# An antibody Fv against the hydrophobic patch of Azurin-2

This site on Azurin-2, a copper protein from Alcaligenes xylosoxydans xylosoxydans, is rich in methionines and small nonpolar residues, with only scattered polar groups. The chemical problem is how to grip a greasy, pliable surface that offers few directional bonds.

Target sequence: AQCEATVESNDAMQYNVKEIVVDKSCKQFTMHLKHVGKMAKVAMGHNLVLTKDADKQAVATDGMGAGLAQDYVKAGDTRVIAHTKVIGGGESDSVTFDVSKIAAGENYAYFCSFPGHWAMMKGTLKLGS

Starting Fv: VH: EVQLVESGGGLVQPGGSLRLSCAASGFDINIWAMNWVRQAPGKGLEWVGQITFFLDKVTTHYAESVKGRFTISRDDSKNSLYLQMNSLKTEDTAVYYCARSISPLGFGFAYWGQGTTVTVSS VL: DIVMTQTPLSLSVTPGQPASISCKSSQSLVYLEGYQLLNWVLQKPGQSPQRLIYEVSIRASGVPDRFSGSGSGTDFTLKISRVEAEDVGVYYCMQSLKGYTFGQGTKLEIK

Backbone model:
Amino acid sequence: AQCEATVESNDAMQYNVKEIVVDKSCKQFTMHLKHVGKMAKVAMGHNLVLTKDADKQAVATDGMGAGLAQDYVKAGDTRVIAHTKVIGGGESDSVTFDVSKIAAGENYAYFCSFPGHWAMMKGTLKLGS
Amino acid sequence: EVQLVESGGGLVQPGGSLRLSCAASGFDINIWAMNWVRQAPGKGLEWVGQITFFLDKVTTHYAESVKGRFTISRDDSKNSLYLQMNSLKTEDTAVYYCARSISPLGFGFAYWGQGTTVTVSS
Amino acid sequence: DIVMTQTPLSLSVTPGQPASISCKSSQSLVYLEGYQLLNWVLQKPGQSPQRLIYEVSIRASGVPDRFSGSGSGTDFTLKISRVEAEDVGVYYCMQSLKGYTFGQGTKLEIK
Repeated sequence: AQCEATVESNDAMQYNVKEIVVDKSCKQFTMHLKHVGKMAKVAMGHNLVLTKDADKQAVATDGMGAGLAQDYVKAGDTRVIAHTKVIGGGESDSVTFDVSKIAAGENYAYFCSFPGHWAMMKGTLKLGS
Repeated sequence: EVQLVESGGGLVQPGGSLRLSCAASGFDINIWAMNWVRQAPGKGLEWVGQITFFLDKVTTHYAESVKGRFTISRDDSKNSLYLQMNSLKTEDTAVYYCARSISPLGFGFAYWGQGTTVTVSS
Repeated sequence: DIVMTQTPLSLSVTPGQPASISCKSSQSLVYLEGYQLLNWVLQKPGQSPQRLIYEVSIRASGVPDRFSGSGSGTDFTLKISRVEAEDVGVYYCMQSLKGYTFGQGTKLEIK
């Protein structure tokens, strides 16, 4: 089974995929983020932050205050299941999480927590059958 | 496609008021830092001010030459940016451009409108 | 305020020849992670300004590779390797570190 997914991001504040389905046979799942643009992380950085869907706005808001040095994710935020670093154009990063941290029937979101991005840069994640 | 269209320019006497509008399309105005930039006749470009959305708050910043006289606002439901200009002076005579920053945090201007002309003259 | 000084203020160039514009800031434009907040803007005759180069050296979409930017700290340069008739206009450098300040502009003409 494929226990990984690749998401591309760009200088237009877009992800190329809108949904990730995690095969229930996976014990761990890896999300790969690529930034296919040219802009520096300071100005157009992107990450992938995985939370319950209901938590995404609050996590993104708290992440703004955390700053770039903390990848725009509040330190110790227990609502965050996994996150990549913030990357700039031409860069890549990956994060692996235990599939036991997600449950069937629950709604999850992945999004970019760089200030201003989450409204355009988001997708769903679910545990598949 | 991103498009910015300014309107509301005209002739006004010193001490008067005028409100400029900038209609945005092709993007959500409440995500991006938005700016006003002006150009006096025969002169270079001068930044006027910026409105951003950060930490769930709308924040505005102004050049010293207009602080206290000009106010930037926006209407998210109309996807529009406004510049309220009060206590106008002859030196405020310029073409006023609306510009979207290259980042939600600012850092430069990616898109510019066509401009609207303000003339302050007695 | 950070003062931006451009030289020359006017250039007259034979088509196909190179052009170079200097921009100096009164303070370093280095920001977090070494990011430098220097941009170049072009205003063609009768048109609105348009983005040319951001972050010192990155060309905006649609800008030909004959345009290049370089420099660091307080000294920056825009170069056009082979000037074409469509390149006429006024070139502004701009800092975005503390507020936004433009240089005086450099008018490029074809001789």

Every structure here, and every gain or loss, is computed rather than measured. Binder residues carry H: or L: for the heavy or light chain, target residues have no prefix, and numbering is sequential along each chain.

## CDR-H3 and the surrounding loops

Given H:Ile102→Met, predicted binding drops sharply. The isoleucine, in CDR-H3, rests against Met39, whereas the mutant cannot be placed reliably. Both side chains are hydrophobic, so the branched shape may be what matters.

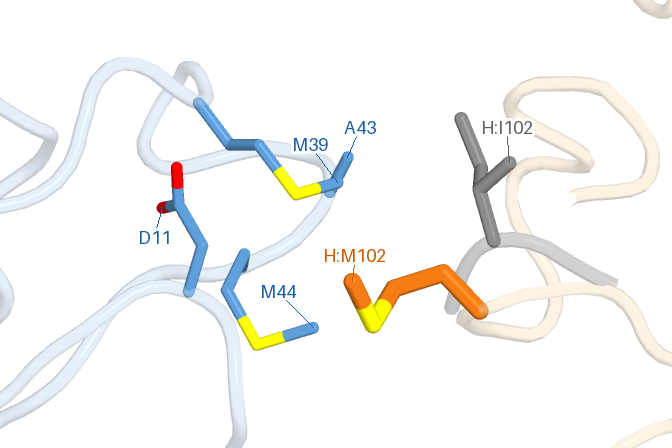
H:Ile102→Met on the earlier pose, with the old side chain gray, the new one orange, and target Asp11, Met39, Ala43 and Met44 blue. The close-ups each come from a single predicted structure, whose polar contacts are dashed; the description keeps to bonds found in a majority of the models.

With H:Leu105→Ile + L:Leu32→Gln + L:Glu33→Tyr included, the binder is expected to fall far below the starting design. H:Leu105 lies against Phe114 and Pro115, while in CDR-L1, L:Glu33 meets Val42 and L:Leu32 grazes it. No dependable complex emerges, and the three effects cannot be separated.

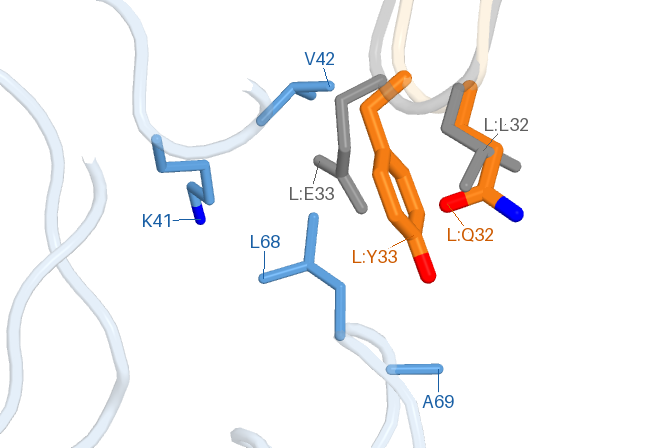
L:Glu33→Tyr + L:Leu32→Gln on the earlier pose, near Lys41, Val42 and Leu68.

H:Trp32→Leu + L:Tyr54→Ile is predicted to impair binding severely. The CDR-H1 tryptophan covers Met13 and Met44, and the framework tyrosine covers Met39. Aromatic faces suit methionine, which may explain why this aliphatic pair finds no settled pose.

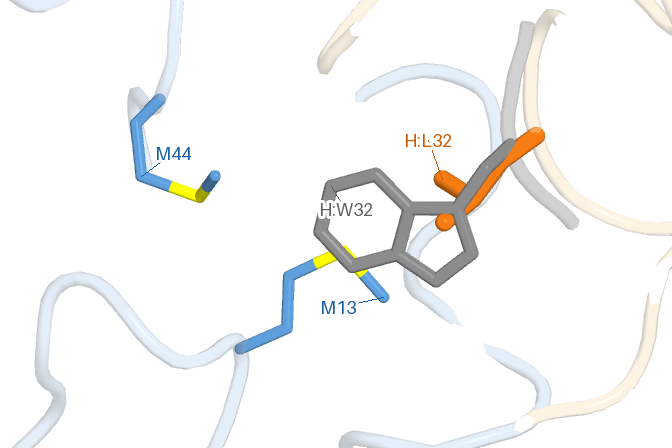
H:Trp32→Leu on the earlier pose, beside Met13 and Met44.

For H:Trp32→Leu + H:Asp56→Leu + L:Tyr54→Arg, the computed result is a loss relative to the start. The same two rings go, along with the CDR-H2 carboxylate that hydrogen-bonds to Thr61. The pose is too uncertain to explain why this loss is milder.

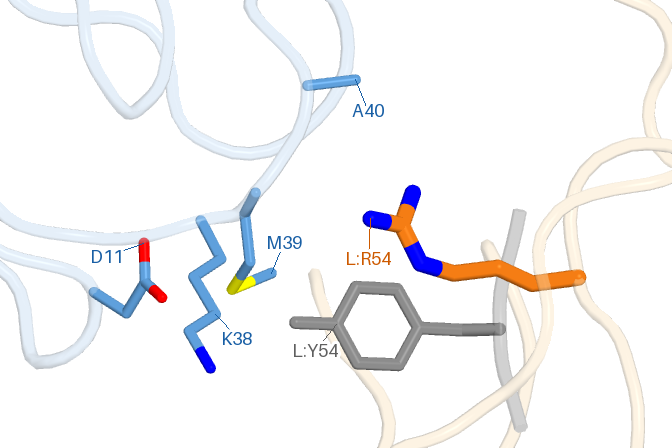
L:Tyr54→Arg with Asp11, Lys38, Met39 and Ala40.

According to the prediction, H:Ile31→Phe + H:Ile102→Leu + L:Tyr35→Leu makes the binder much worse at holding the target. The original residues contact Met120, Met39 and the cluster of Ala40, Val42 and Ala43, respectively. All the replacements are nonpolar, yet the mutant has no clear placement, so hydrophobicity alone seems insufficient.

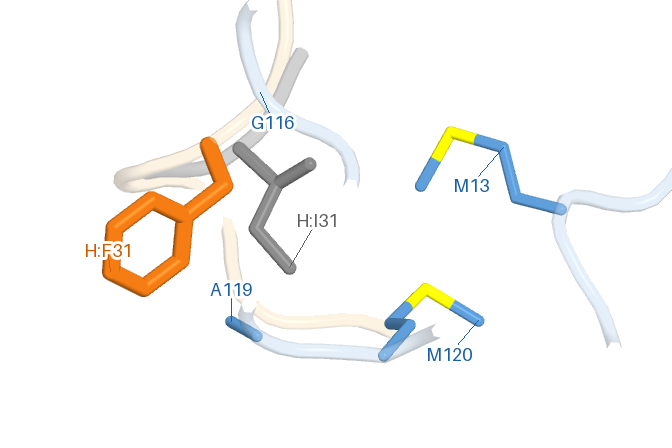
H:Ile31→Phe on the earlier pose, near Met13, Ala119 and Met120.

Given L:Tyr35→Phe, modelled binding falls steeply. Only a hydroxyl is removed from the ring lying over Ala40, Val42 and Ala43, but the pose becomes unreliable. That hydroxyl shows no hydrogen bond to the target, so the contacts leave the loss unexplained.

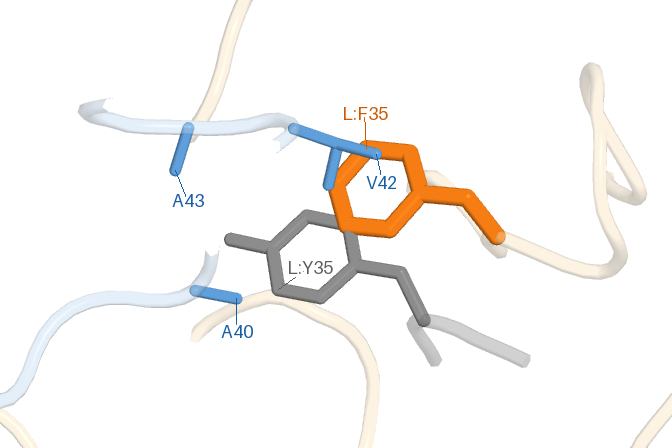
L:Tyr35→Phe with Ala40, Val42 and Ala43.

Carrying H:Leu55→Tyr + H:Ser103→Val, the binder is predicted to trail the start badly. The leucine touches Met64, and the serine hydrogen-bonds to the Ala43 backbone. Valine's side chain cannot make that bond and tyrosine needs more room, though there is no trustworthy structure to test either explanation.

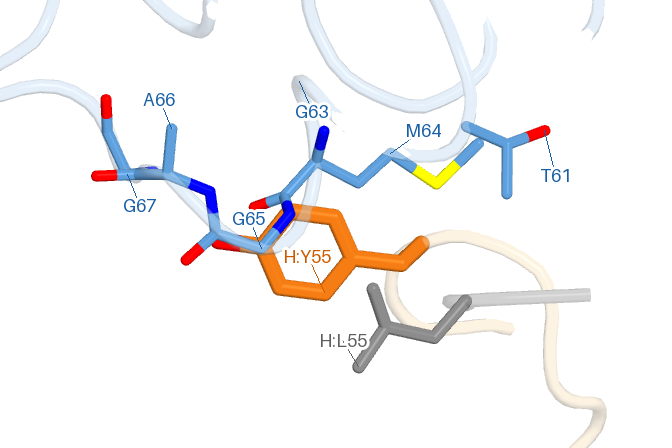
H:Leu55→Tyr on the earlier pose, near Thr61, Met64 and Gly65.

H:Ile102→Met + L:Leu32→Arg is expected to weaken binding greatly. The contact with Met39 and the slight one with Val42 give way to an undefined interface. The methionine edit does similar harm alone, so we learn little about the arginine.

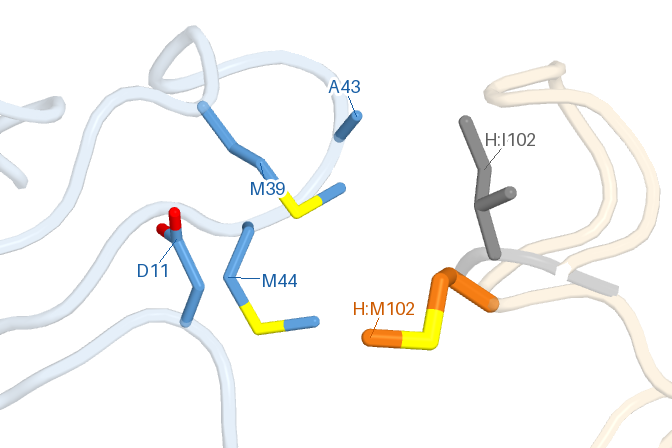
H:Ile102→Met on the earlier pose, among Asp11, Met39, Ala43 and Met44.

## The light-chain rim and its neighbours

For L:Glu55→Asp + L:Arg59→Asp, the computed result is a gain over the start, and both CDR-L2 edits are carried forward. Before and after, L:55 only brushes Ala40 and L:59 has no lasting target contact. The added negative charge may suit Lys38 and Lys41; in this model, L:Glu33 forms a salt bridge with Lys41.

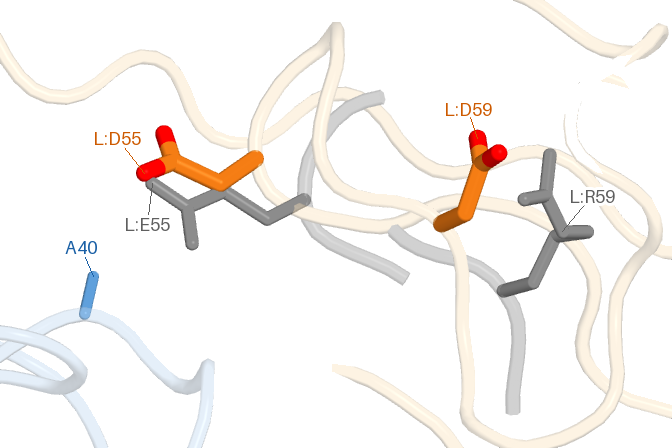
L:Glu55→Asp + L:Arg59→Asp with Ala40.

In the prediction, H:Ile102→Lys + L:Glu33→Lys + L:Asp59→Ala leaves the binder far weaker than the best design so far. One lysine replaces the nonpolar partner of Met39, the other replaces the acidic partner of Lys41, and alanine removes a noncontacting acid. Charge burial and repulsion are both plausible, but the mutant's orientation is unresolved.

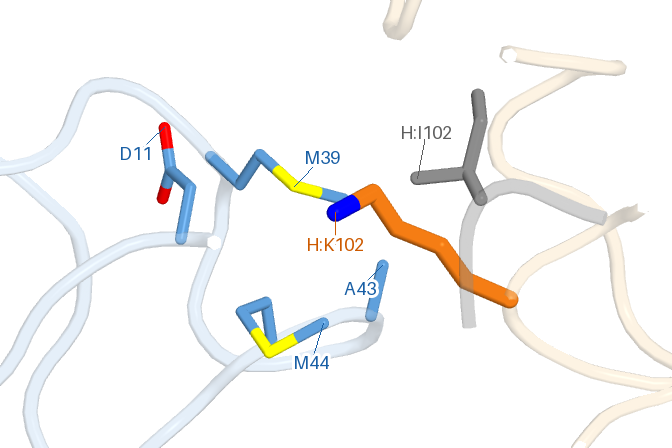
H:Ile102→Lys on the earlier pose, near Asp11, Met39 and Met44.

Given H:Asn30→Ser + L:Tyr35→Phe, predicted binding drops heavily. H:Asn30 has no persistent target contact, while L:Tyr35 now lies against Ala40 and Val42. Again there is no convincing pose, and the phenylalanine edit could account for that alone.

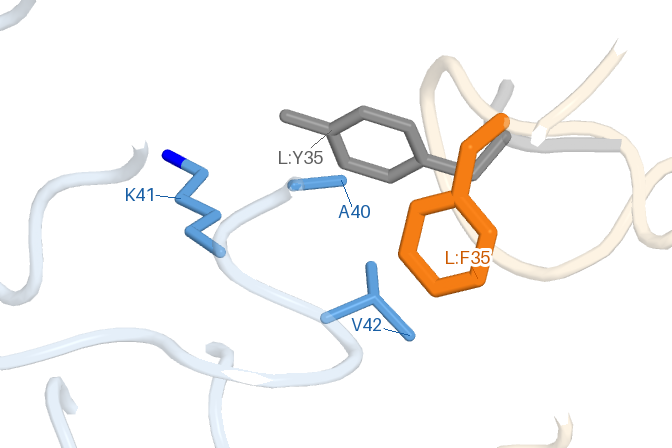
L:Tyr35→Phe on the earlier pose, beside Ala40, Lys41 and Val42.

With L:Leu37→Val included, the binder is expected to outbind the best design so far, and the edit is kept. Neither side chain steadily touches the target, so direct contacts do not explain the gain. The smaller residue may change how CDR-L1 settles against neighbouring loops.

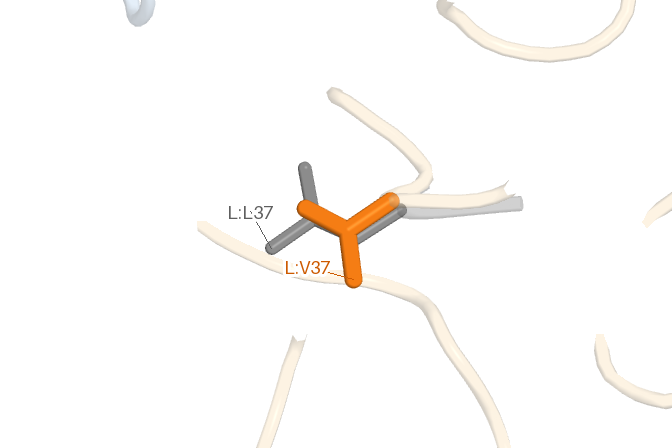
L:Leu37→Val, with no target residue close enough to draw.

## CDR-H2 and the contacts around Pro115

H:Phe53→Asn + H:Phe54→Val + L:Leu32→Arg is predicted to improve binding, and all three edits go forward. H:53 makes no steady contact either way, H:54 moves from Met64 to Pro115, and L:32 trades a glancing touch on Val42 for packing against Leu68.

Elsewhere, H:Leu55 gains Ala60 and Trp118, and H:Ile31 exchanges Met13 for Ala119. H:Trp32 loses Met44, and H:Ser103 loses its bond to the Ala43 backbone. This looks like a reseating of the Fv, for which no single edit can take credit.

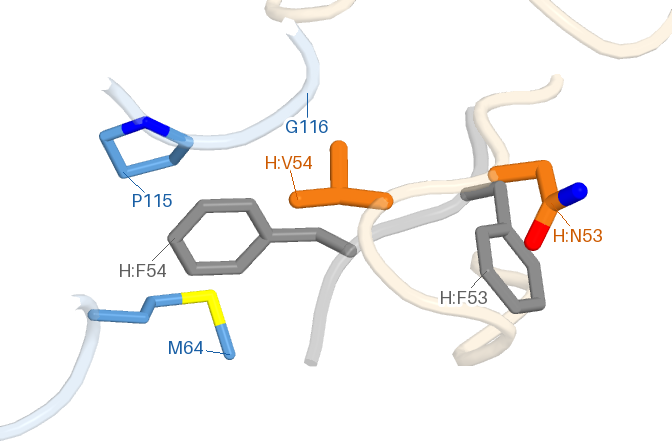
H:Phe54→Val + H:Phe53→Asn near Met64, Pro115 and Gly116, with the old binder laid onto the new pose.

For H:Ile31→Leu + L:Asp55→Thr, the modelled result is a large loss against the best design so far. H:Ile31 sits on Ala119 and Met120, and L:Asp55 just reaches Met39. The mutant docks ambiguously; altered branching or the missing charge could be responsible.

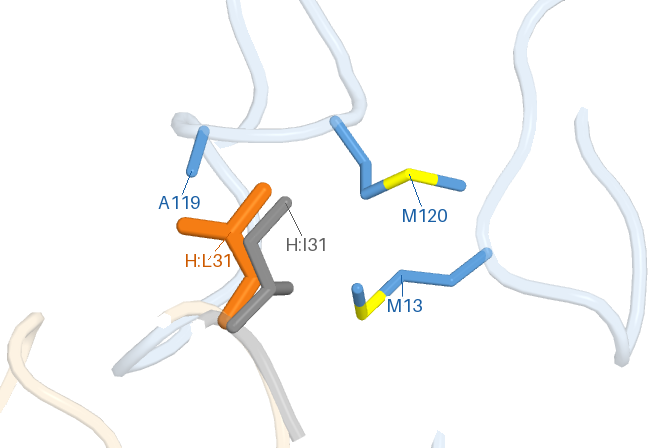
H:Ile31→Leu on the earlier pose, with Met13, Ala119 and Met120.

According to the prediction, H:Val54→Phe + H:Asp56→Glu makes the binder worse at holding the target. Phenylalanine keeps Pro115 and adds Met64, but glutamate merely grazes Gln57, to which the aspartate now hydrogen-bonds. H:Leu55 also loses Ala60 and Trp118, and H:Pro104 loses His117. The larger pair may hold the loops away from the surface.

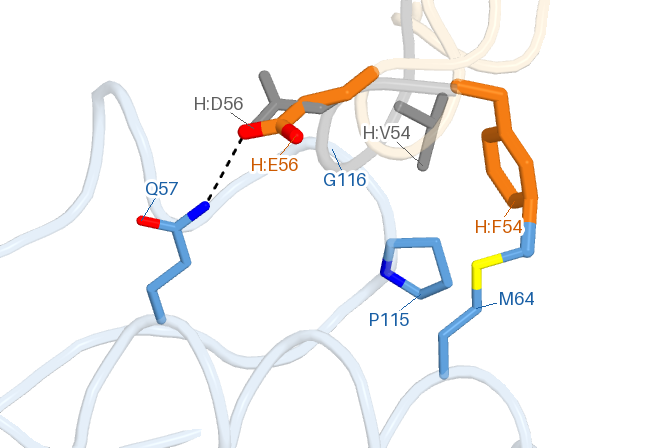
H:Val54→Phe + H:Asp56→Glu with Gln57, Met64, Pro115 and Gly116.

## CDR-H3 and CDR-L1 beside Val42

Given H:Ser103→Asp + L:Glu33→Arg, computed binding falls sharply. The serine lightly touches Ala43 and Met44, and the aspartate only Met44. L:33 gives up Val42, and H:Leu105 comes off Phe114. A carboxylate beside methionine and an arginine near Lys41 could each be costly.

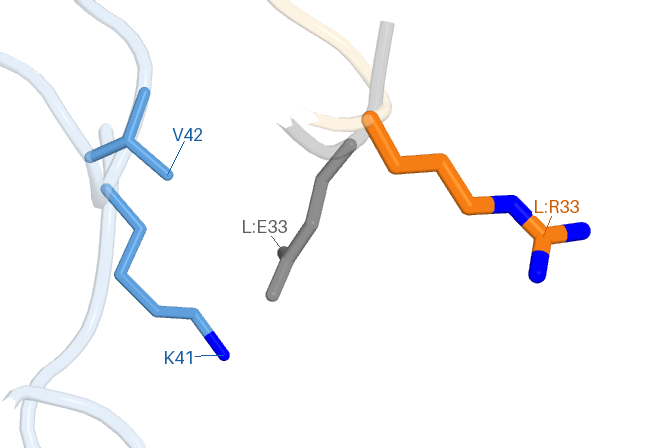
L:Glu33→Arg with Lys41 and Val42.

With H:Leu105→Asp + L:Tyr31→Arg, the binder is expected to greatly underperform the best design so far. Charged groups replace a leucine against Phe114 and a tyrosine skimming Val42, and no credible pose remains. These nonpolar partners would presumably do little to repay the cost of desolvating a charge.

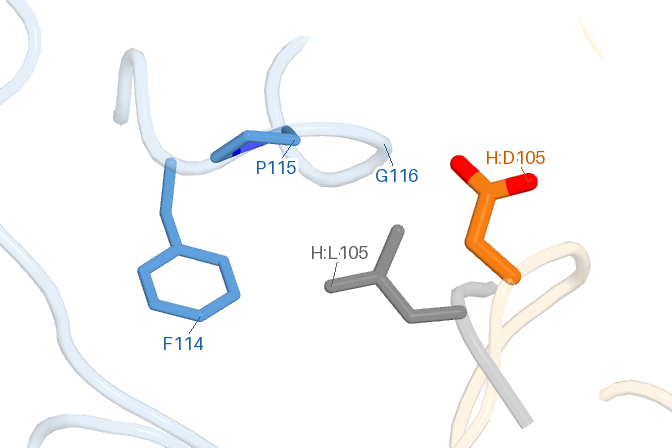
H:Leu105→Asp with Phe114, Pro115 and Gly116.

## The whole interface

The best design overall carries H:Phe53→Asn + H:Phe54→Val + L:Leu32→Arg + L:Leu37→Val + L:Glu55→Asp + L:Arg59→Asp. It is predicted to bind far better than the start, with moderate confidence in the modelled interface.

Final Fv: VH: EVQLVESGGGLVQPGGSLRLSCAASGFDINIWAMNWVRQAPGKGLEWVGQITNVLDKVTTHYAESVKGRFTISRDDSKNSLYLQMNSLKTEDTAVYYCARSISPLGFGFAYWGQGTTVTVSS VL: DIVMTQTPLSLSVTPGQPASISCKSSQSLVYREGYQVLNWVLQKPGQSPQRLIYDVSIDASGVPDRFSGSGSGTDFTLKISRVEAEDVGVYYCMQSLKGYTFGQGTKLEIK

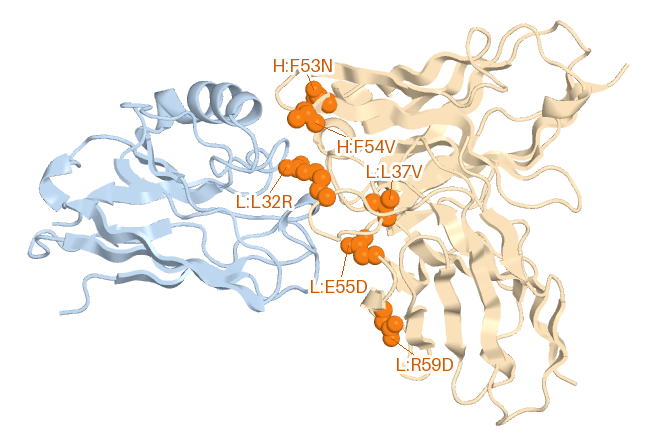
The final complex, with the target pale blue, the binder pale orange and the changed side chains as orange spheres.

The predictions favor a closely fitted nonpolar centre: H:Ile102 on Met39, H:Pro104 on Met13, Gly116 and His117, H:Leu105 on Phe114, and H:Phe107 on Ala43. Around it, they favor keeping H:Ile31, H:Trp32 and L:Tyr54 against the methionines, and L:Tyr35 over Ala40, Val42 and Ala43. In CDR-H2, the preferred combination has aliphatic H:Val54 and H:Leu55 beside a short hydrogen-bonding acid, H:Asp56. On the light-chain rim, it has aspartates at L:55 and L:59, glutamate at L:33 and valine at L:37, with room for L:Arg32 against Leu68.

The clearest edits to avoid are H:Ile102→Met and L:Tyr35→Phe, each predicted to be very costly on its own despite looking conservative. Less directly, the combined mutants argue against charges in the CDR-H3 contact surface, a positive residue at L:33, and removing the aromatic rings that cover the methionines.